The binder covered a patch of a GYD domain-containing protein from Actinomycetes, made up of a helix rich in small and nonpolar residues, the loop after it, and a neighboring strand.

Target sequence: MAHYLIEVGYTPQSWSSQIDRPASPIDRISPSLAACGGTLQSLYYAFGEVDVVGVIDFPTPEDAAAFALAIGSSGALRLFRTTPLMSVDQGLESLRRAGEIRRHYAPPLTVSVVDQPARS

Starting 85-residue minibinder: SSEAFLNVAQMFEEAQEKLSSEGNEEEAVKILYEILDELEAMRKNGEISDKYLDIIIDALEKLLEQYPDNKDLKEVLEQAKALKN

Modelled complex:
Amino acid sequence: MAHYLIEVGYTPQSWSSQIDRPASPIDRISPSLAACGGTLQSLYYAFGEVDVVGVIDFPTPEDAAAFALAIGSSGALRLFRTTPLMSVDQGLESLRRAGEIRRHYAPPLTVSVVDQPARS
Amino acid sequence: SSEAFLNVAQMFEEAQEKLSSEGNEEEAVKILYEILDELEAMRKNGEISDKYLDIIIDALEKLLEQYPDNKDLKEVLEQAKALKN
Repeated sequence: MAHYLIEVGYTPQSWSSQIDRPASPIDRISPSLAACGGTLQSLYYAFGEVDVVGVIDFPTPEDAAAFALAIGSSGALRLFRTTPLMSVDQGLESLRRAGEIRRHYAPPLTVSVVDQPARS
Repeated sequence: SSEAFLNVAQMFEEAQEKLSSEGNEEEAVKILYEILDELEAMRKNGEISDKYLDIIIDALEKLLEQYPDNKDLKEVLEQAKALKN
């Protein structure tokens, strides 16, 4: 299972319809979520640059993609964005690895130019 | 690979966002044609099944319902359907 940040923006028409008949977005996505093997960790209204933010776990990247295409292509959304996430531990390991790799890398920017012209 | 299909979905997400904002239609169309190029490459390599191609075609059809006068989106949809043959 991997973690995905989901961000949603509704059209003004969708908001108008939702105000007329309020309903939980969790109930709306539950059948599609189950079909993709997804597990909802959290979902919040944001009322800012995006309108809904959540974290969903999917078994594979294909499941996340199928969910995004199925839900994001509805006429109610101006934006649907899917971002694979790392845990803090995974991020820290990546930084530690970057530090190790950097010590072994000689950038190919100036070495051959500097070494050659110094000959008489 | 499993990451290639997710990349196409994220490209679709970007195109949809660009279509929803003023002044970005041309950029959105470029991304839509890039999606076609990726799908064609995946099809030639046997990396995408009809199942996943149908999911993308359905998404493009729904996007066209939102932007029914977009001629480039119509063209992209027709070419995506042609990849099934």

The binder's first helix lay along the target's helix and strand, while its third helix added contacts around target Leu69. All structures here were modelled, and all effects on binding were predicted by scoring those models rather than measured. Each step made substitutions in the current lead, the best binder up to that point.

## Step 1: positions 2 and 5

Tyrosine in place of Ser2, together with arginine in place of Phe5, was far inferior to the starting design by the score. No reliable pose emerged. Ser2 had rested on target Pro61 and Glu62, and Phe5 on target Glu62, Ala65 and Leu69. A charged side chain probably suited that largely nonpolar patch poorly, although the tyrosine may have contributed too.

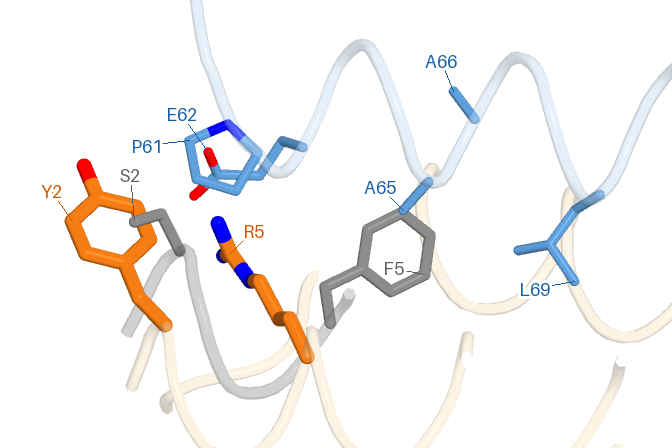
Arg5 and Tyr2 are laid onto the earlier pose near target Pro61, Glu62, Ala65 and Leu69, with old side chains gray, new ones orange and target residues blue. Throughout, dashed lines are the polar contacts of just the one model drawn; the text follows the consensus of the predictions, so the two can differ.

## Step 2: position 2

Glycine in place of Ser2 was superior by the score and became the current lead. The serine's packing on target Pro61 and Glu62 gave way to a backbone hydrogen bond with Glu62, and binder Leu6 reached target Ala64. Removing the side chain may have let this end of the helix settle more comfortably.

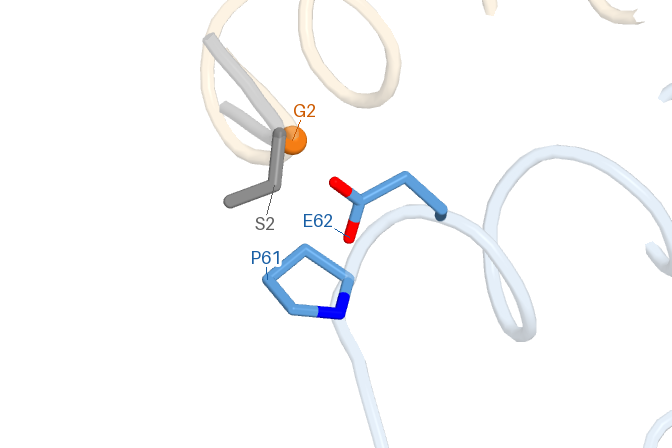
Glycine in place of Ser2 is shown beside target Pro61 and Glu62.

## Step 3: positions 20 and 56

With valine in place of Ser20 and valine in place of Ile56, the design was far superior by the score, and both were carried forward. Val20 gave up the serine's hydrogen bond to the backbone of target Arg78 but still packed against that residue. Binder Ser21 took over the bond, and binder Gln16 gained one to the backbone of target Leu77. Binder Leu6 and Gln66 lost some contacts.

Position 56 only grazed target Leu69 before and after. The rearrangement around Val20 therefore seemed the likelier explanation, though the pair could not establish that.

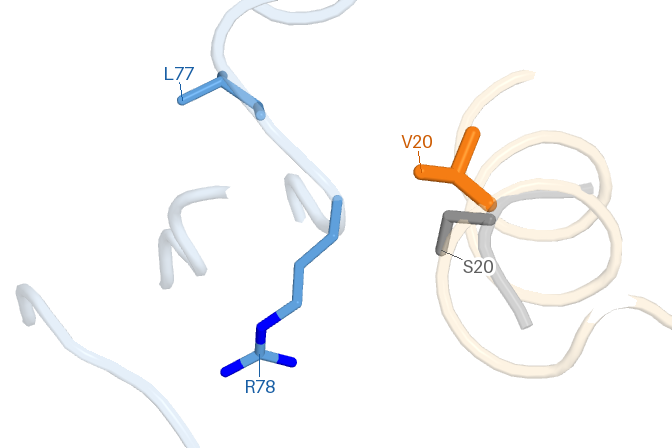
Valine in place of Ser20 is shown with target Leu77 and Arg78.

## Step 4: positions 10 and 59

Histidine in place of Gln10 and tryptophan in place of Ala59 gave a design far inferior by the score. His10 kept the hydrogen bond to the backbone of target Thr82. Trp59 extended the alanine's contact with target Leu69 to Ser73, but binder Phe12 lost Ser73 and binder Phe5 lost target Glu62. The large ring may have displaced existing packing.

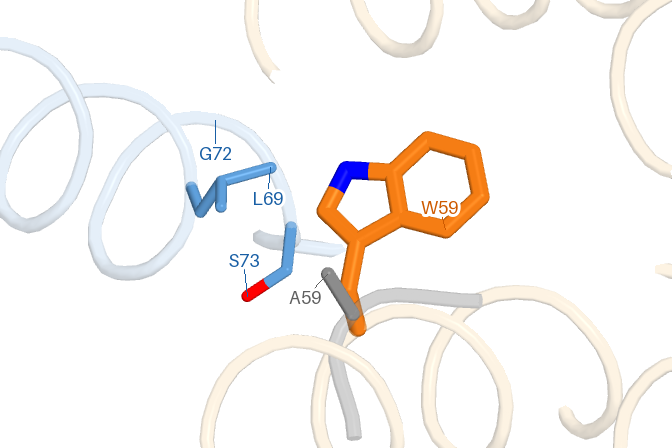
Tryptophan in place of Ala59 is shown with target Leu69, Gly72 and Ser73.

## Step 5: positions 2 and 16

Tyrosine in place of Gly2, paired with methionine in place of Gln16, was inferior by the score. Gly2 by now only brushed target Pro61 and Glu62, whereas the tyrosine packed on both. Met16 lay against target Gly72, Leu79 and Phe80, but could not make the glutamine's hydrogen bonds to the Gly72 and Leu77 backbone. Binder Ser21 also lost its bond, while Gln66 regained one. The added packing apparently did not make up for the polar contacts.

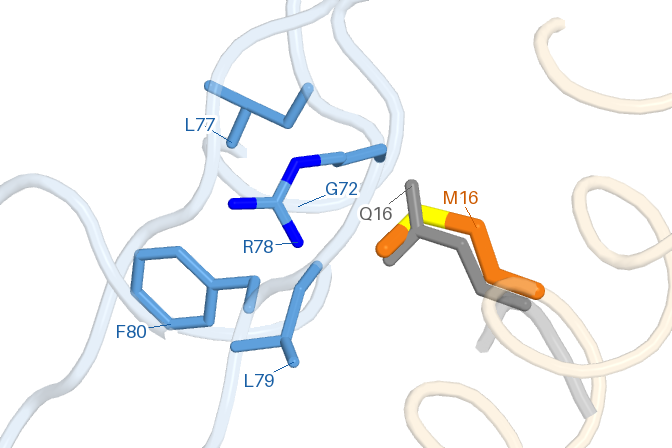
Methionine in place of Gln16 is shown with target Gly72, Leu77, Leu79 and Phe80.

## Step 6: positions 2 and 3

Alanine in place of Gly2 and aspartate in place of Glu3 left the design inferior by the score. Ala2 packed on target Pro61 and Glu62, and position 3 remained at the fringe of Pro61. These contacts did not explain the decline, though it fitted a preference for no side chain at position 2.

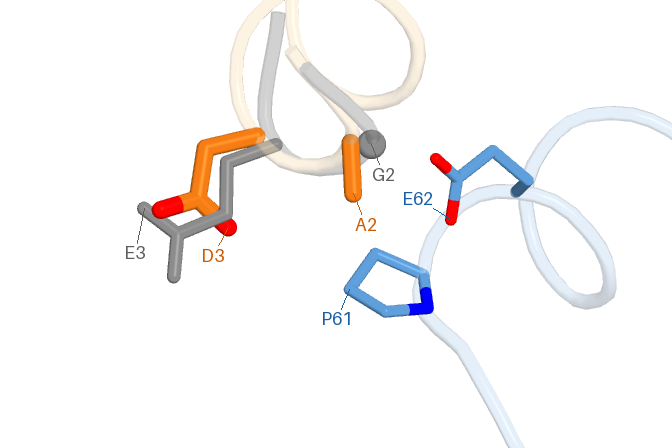
Ala2 and Asp3, in place of glycine and glutamate, are shown near target Pro61 and Glu62.

## Step 7: position 20

On its own, alanine in place of Val20 was inferior by the score. It still touched target Arg78, and binder Gln66 regained target Gly75, but the hydrogen bonds from binder Gln16 and Ser21 that had appeared in step 3 vanished. Valine's branched bulk may have held this stretch in a position that allowed them, as neither serine nor alanine had.

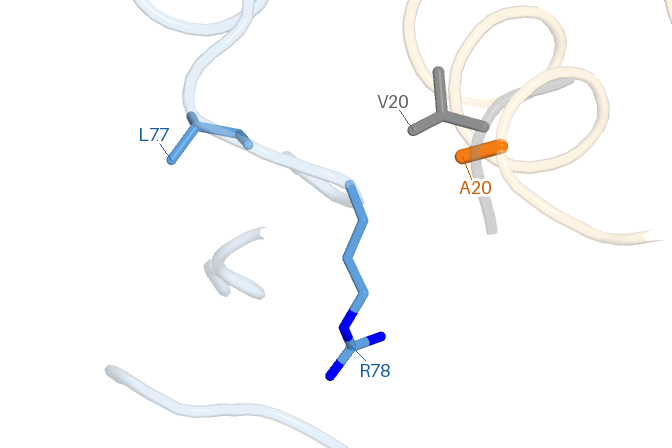
Alanine in place of Val20 is shown with target Leu77 and Arg78.

## Step 8: positions 5 and 12

Serine in place of Phe5 plus threonine in place of Phe12 proved far inferior by the score, with no dependable pose. Both rings had covered target Leu69, with Phe5 also on Glu62 and Ala65, and Phe12 on Ser73. Two small polar residues presumably could not replace that hydrophobic surface.

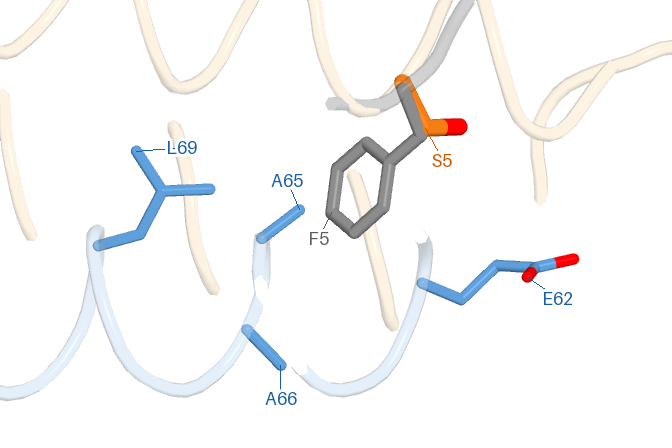
Serine in place of Phe5 is laid onto the earlier pose near target Glu62, Ala65, Ala66 and Leu69.

## Step 9: position 56

Phenylalanine in place of Val56 was about level with the current lead by the score, so valine stayed. Even the larger ring hardly reached target Leu69. Elsewhere, binder Glu3 and Gln66 gained contacts while Phe5 and Gln16 lost some, changes that may have offset one another.

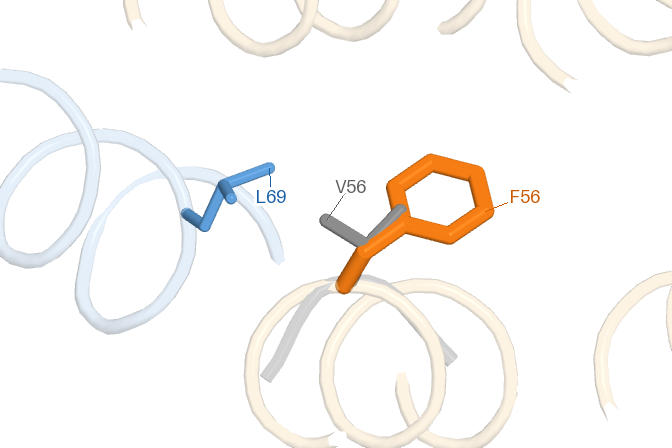
Phenylalanine in place of Val56 is shown near target Leu69.

## Step 10: positions 16 and 67

Lysine in place of Gln16, along with phenylalanine in place of Tyr67, was superior by the score, and both entered the current lead. Glutamine had bonded to the backbone of target Gly72 and Leu77, and lysine added Ser73 and Ser74. Binder Gln66 also recovered its contacts with target Ser73 and Gly75.

The end of a helix exposes backbone carbonyls, which suit a positively charged hydrogen bond donor. That made Lys16 the plausible contributor, although Phe67, which like the tyrosine had no lasting target contact, could have acted through the fold.

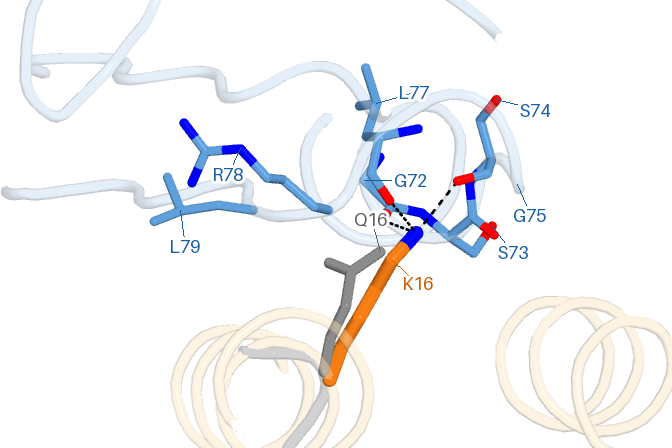
Lysine in place of Gln16 is shown with target Gly72, Ser73, Ser74 and Leu77.

## Step 11: positions 3 and 16

Combining lysine in place of Glu3 with tyrosine in place of Lys16 was far inferior by the score. The model found no convincing pose. Glu3 had packed on target Pro61, and Lys16 had bonded to the backbone of four target residues. A rigid ring with one hydroxyl was unlikely to reproduce that network, though the charge reversal at position 3 was not tested separately.

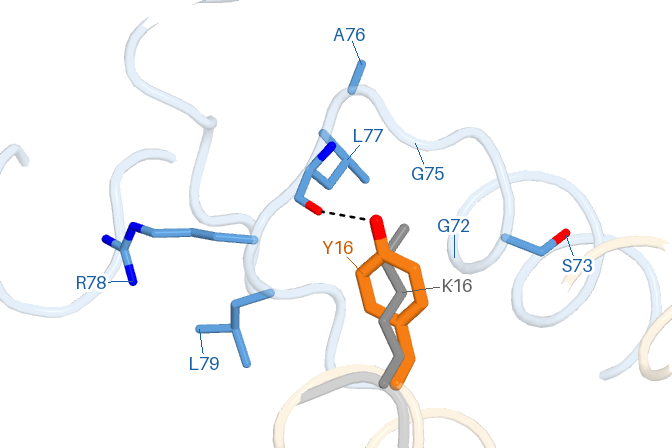
Tyrosine in place of Lys16 is shown with target Gly72, Ser73, Gly75 and Leu77.

## Step 12: position 56

Threonine in place of Val56 was far inferior by the score. It packed on target Leu69, which valine had only skimmed, and a few contacts appeared elsewhere. However, binder Glu13 lost its packing on target Arg81 and both hydrogen bonds to Thr82, bonding to the Phe80 backbone instead. Threonine is shaped much like valine, so its hydroxyl may have disturbed a site that tolerated nonpolar residues of several sizes, shifting the interface.

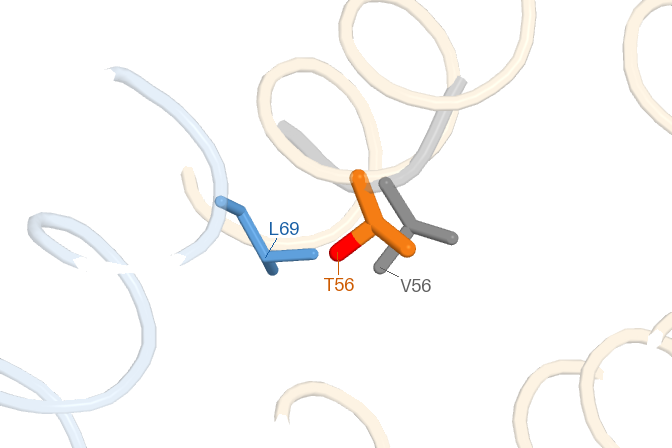
Threonine in place of Val56 is shown near target Leu69.

## Step 13: positions 6 and 9

Arginine in place of Leu6 and asparagine in place of Ala9 made the design far inferior by the score, and its placement became uncertain. Leu6 had covered target Pro61, Ala64 and Ala65, while Ala9 sat on Ala65 and Leu69. Those nonpolar side chains offered no hydrogen bond partners, which probably made the new polar groups costly to bury.

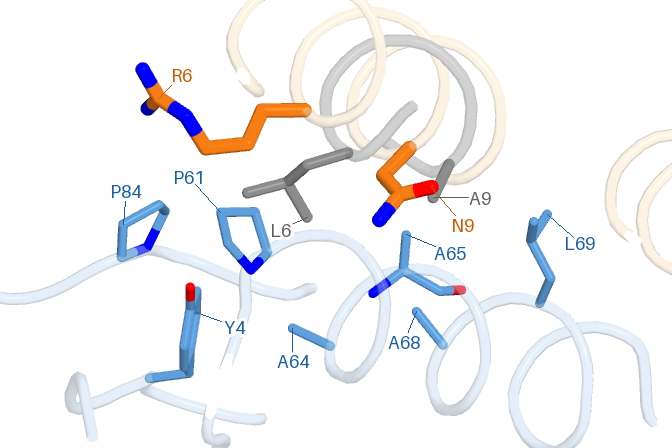
Arg6 and Asn9 are laid onto the earlier pose near target Pro61, Ala64, Ala65 and Leu69.

## Step 14: positions 9 and 12

A design with leucine in place of Ala9 and tyrosine in place of Phe12 was far inferior by the score. It yielded no trustworthy pose. Leucine may have been too large for the alanine's spot against target Ala65 and Leu69, or the new hydroxyl may have fitted poorly where Phe12 had met target Leu69 and Ser73.

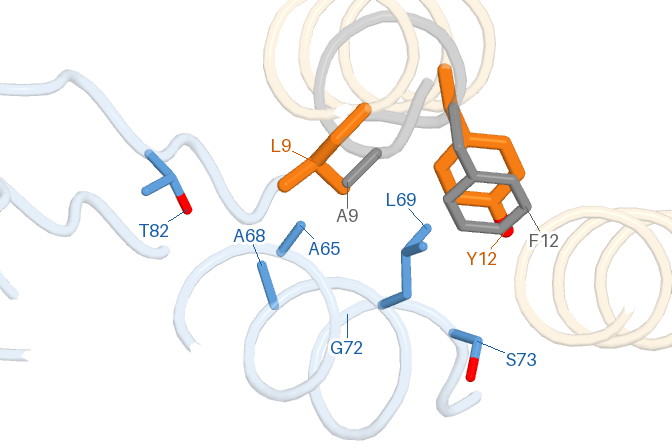
Leu9 and Tyr12, in place of alanine and phenylalanine, are shown with target Ala65, Leu69 and Ser73.

## Step 15: positions 1 and 66

Alanine in place of Ser1, with asparagine in place of Gln66, came out far inferior by the score and could not be placed with confidence. Ser1 had scarcely touched target Glu62. Gln66 had bonded to the backbone of target Ser73 and packed on Gly75, which the shorter asparagine might not reach. Earlier leads had managed without those contacts, so they did not explain so large a drop.

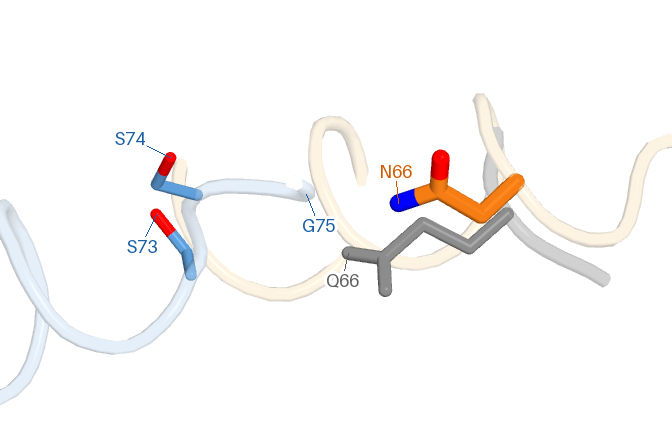
Asparagine in place of Gln66 is shown with target Ser73, Ser74 and Gly75.

## Step 16: positions 3 and 9

Proline in place of Glu3 and lysine in place of Ala9 were together far inferior by the score, leaving the pose unresolved. Proline could have altered the start of the helix, where Glu3 had met target Pro61. Lysine brought length and charge to the alanine's contact with target Ala65 and Leu69. As with asparagine and leucine, crowding was a plausible cause.

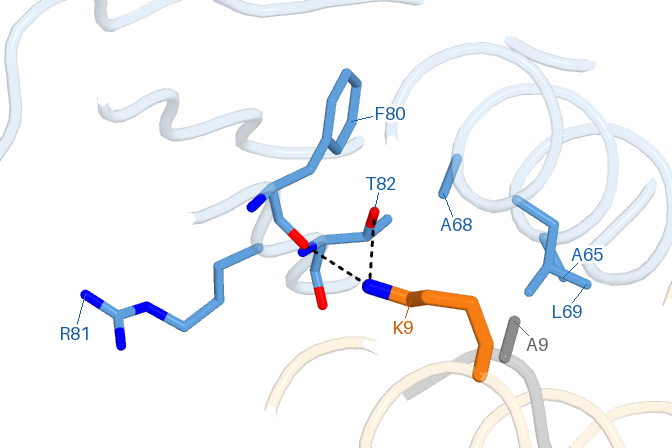
Lysine in place of Ala9 is shown with target Ala65, Ala68, Leu69 and Thr82.

## Step 17: positions 13 and 62

Arginine in place of Glu13, alongside serine in place of the binder's Lys62, was far inferior by the score. Arg13 still packed on the target strand, but lost the glutamate's hydrogen bonds to Thr82 and brought a positive charge close to target Arg81. Binder Glu17 lost its salt bridge with that arginine and its contact with Leu79, and binder Leu6 slipped off target Pro61. Ser62 kept the lysine's contact with target Ser73 and added a backbone hydrogen bond, so repulsion at the strand seemed the likelier problem.

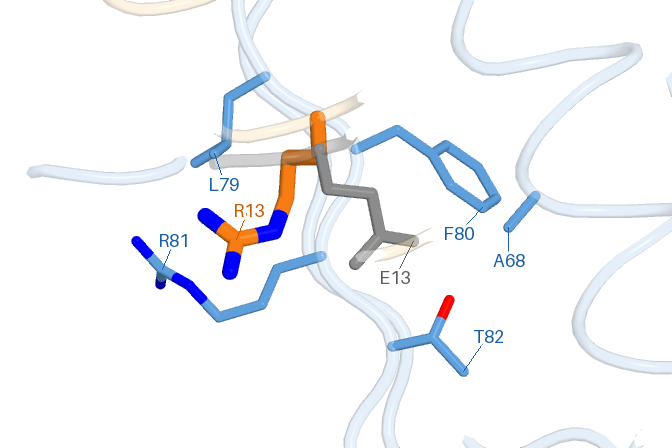
Arginine in place of Glu13 is shown with target Leu79, Phe80, Arg81 and Thr82.

## Step 18: positions 10 and 52

Methionine in place of Gln10 and asparagine in place of Tyr52 produced a design superior by the score, and both were kept. Met10 traded a hydrogen bond to the backbone of target Thr82 for packing on Pro84, a natural partner for a flexible nonpolar chain. Asn52 retained the tyrosine's contact with target Glu62 and added a hydrogen bond to it. Either or both could have accounted for the gain.

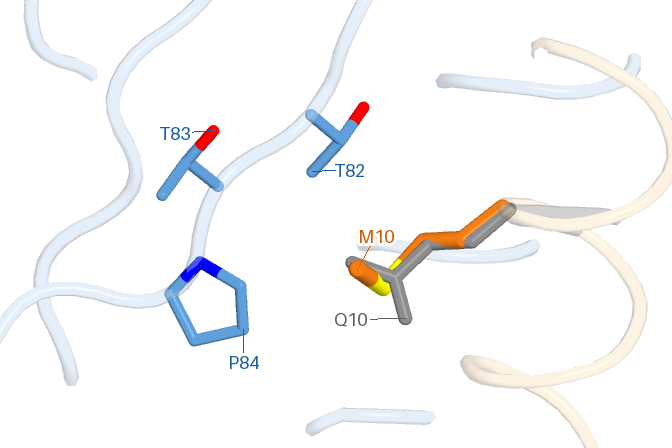
Methionine in place of Gln10 is shown with target Thr82, Thr83 and Pro84.

## What the predictions favored

The design from step 18 was the best overall, far superior to the start by the score and with a confidently modelled interface. It carried Gly2, Met10, Lys16, Val20, Asn52, Val56 and Phe67.

Final sequence: SGEAFLNVAMMFEEAKEKLVSEGNEEEAVKILYEILDELEAMRKNGEISDKNLDIVIDALEKLLEQFPDNKDLKEVLEQAKALKN

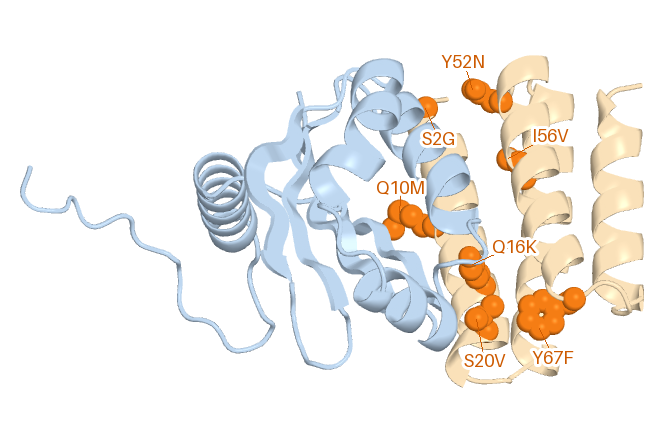
The final complex is shown with the target pale blue, the binder pale orange, and side chains that differ from the start as orange spheres.

Against the target helix, especially Ala65 and Leu69, the predictions favored a nonpolar binder face of Phe5, Leu6, Ala9 and Phe12, backed by Ile55 and Ala59. Around it, they favored Lys16 donating hydrogen bonds to the target backbone at the helix end, and acidic Glu13 and Glu17 facing target Thr82 and Arg81. At the edges, the preferred binder had no side chain at position 2, valine against target Arg78, methionine against Pro84 and asparagine beside Glu62.

The changes to avoid, by these predictions, were polar residues on the nonpolar face or at position 56, extra bulk at positions 9 and 59, loss of the lysine's hydrogen bonds at position 16, and positive charge near target Arg81. Most of that evidence came from paired substitutions, and only the preferences at positions 2, 20 and 56 were tested singly.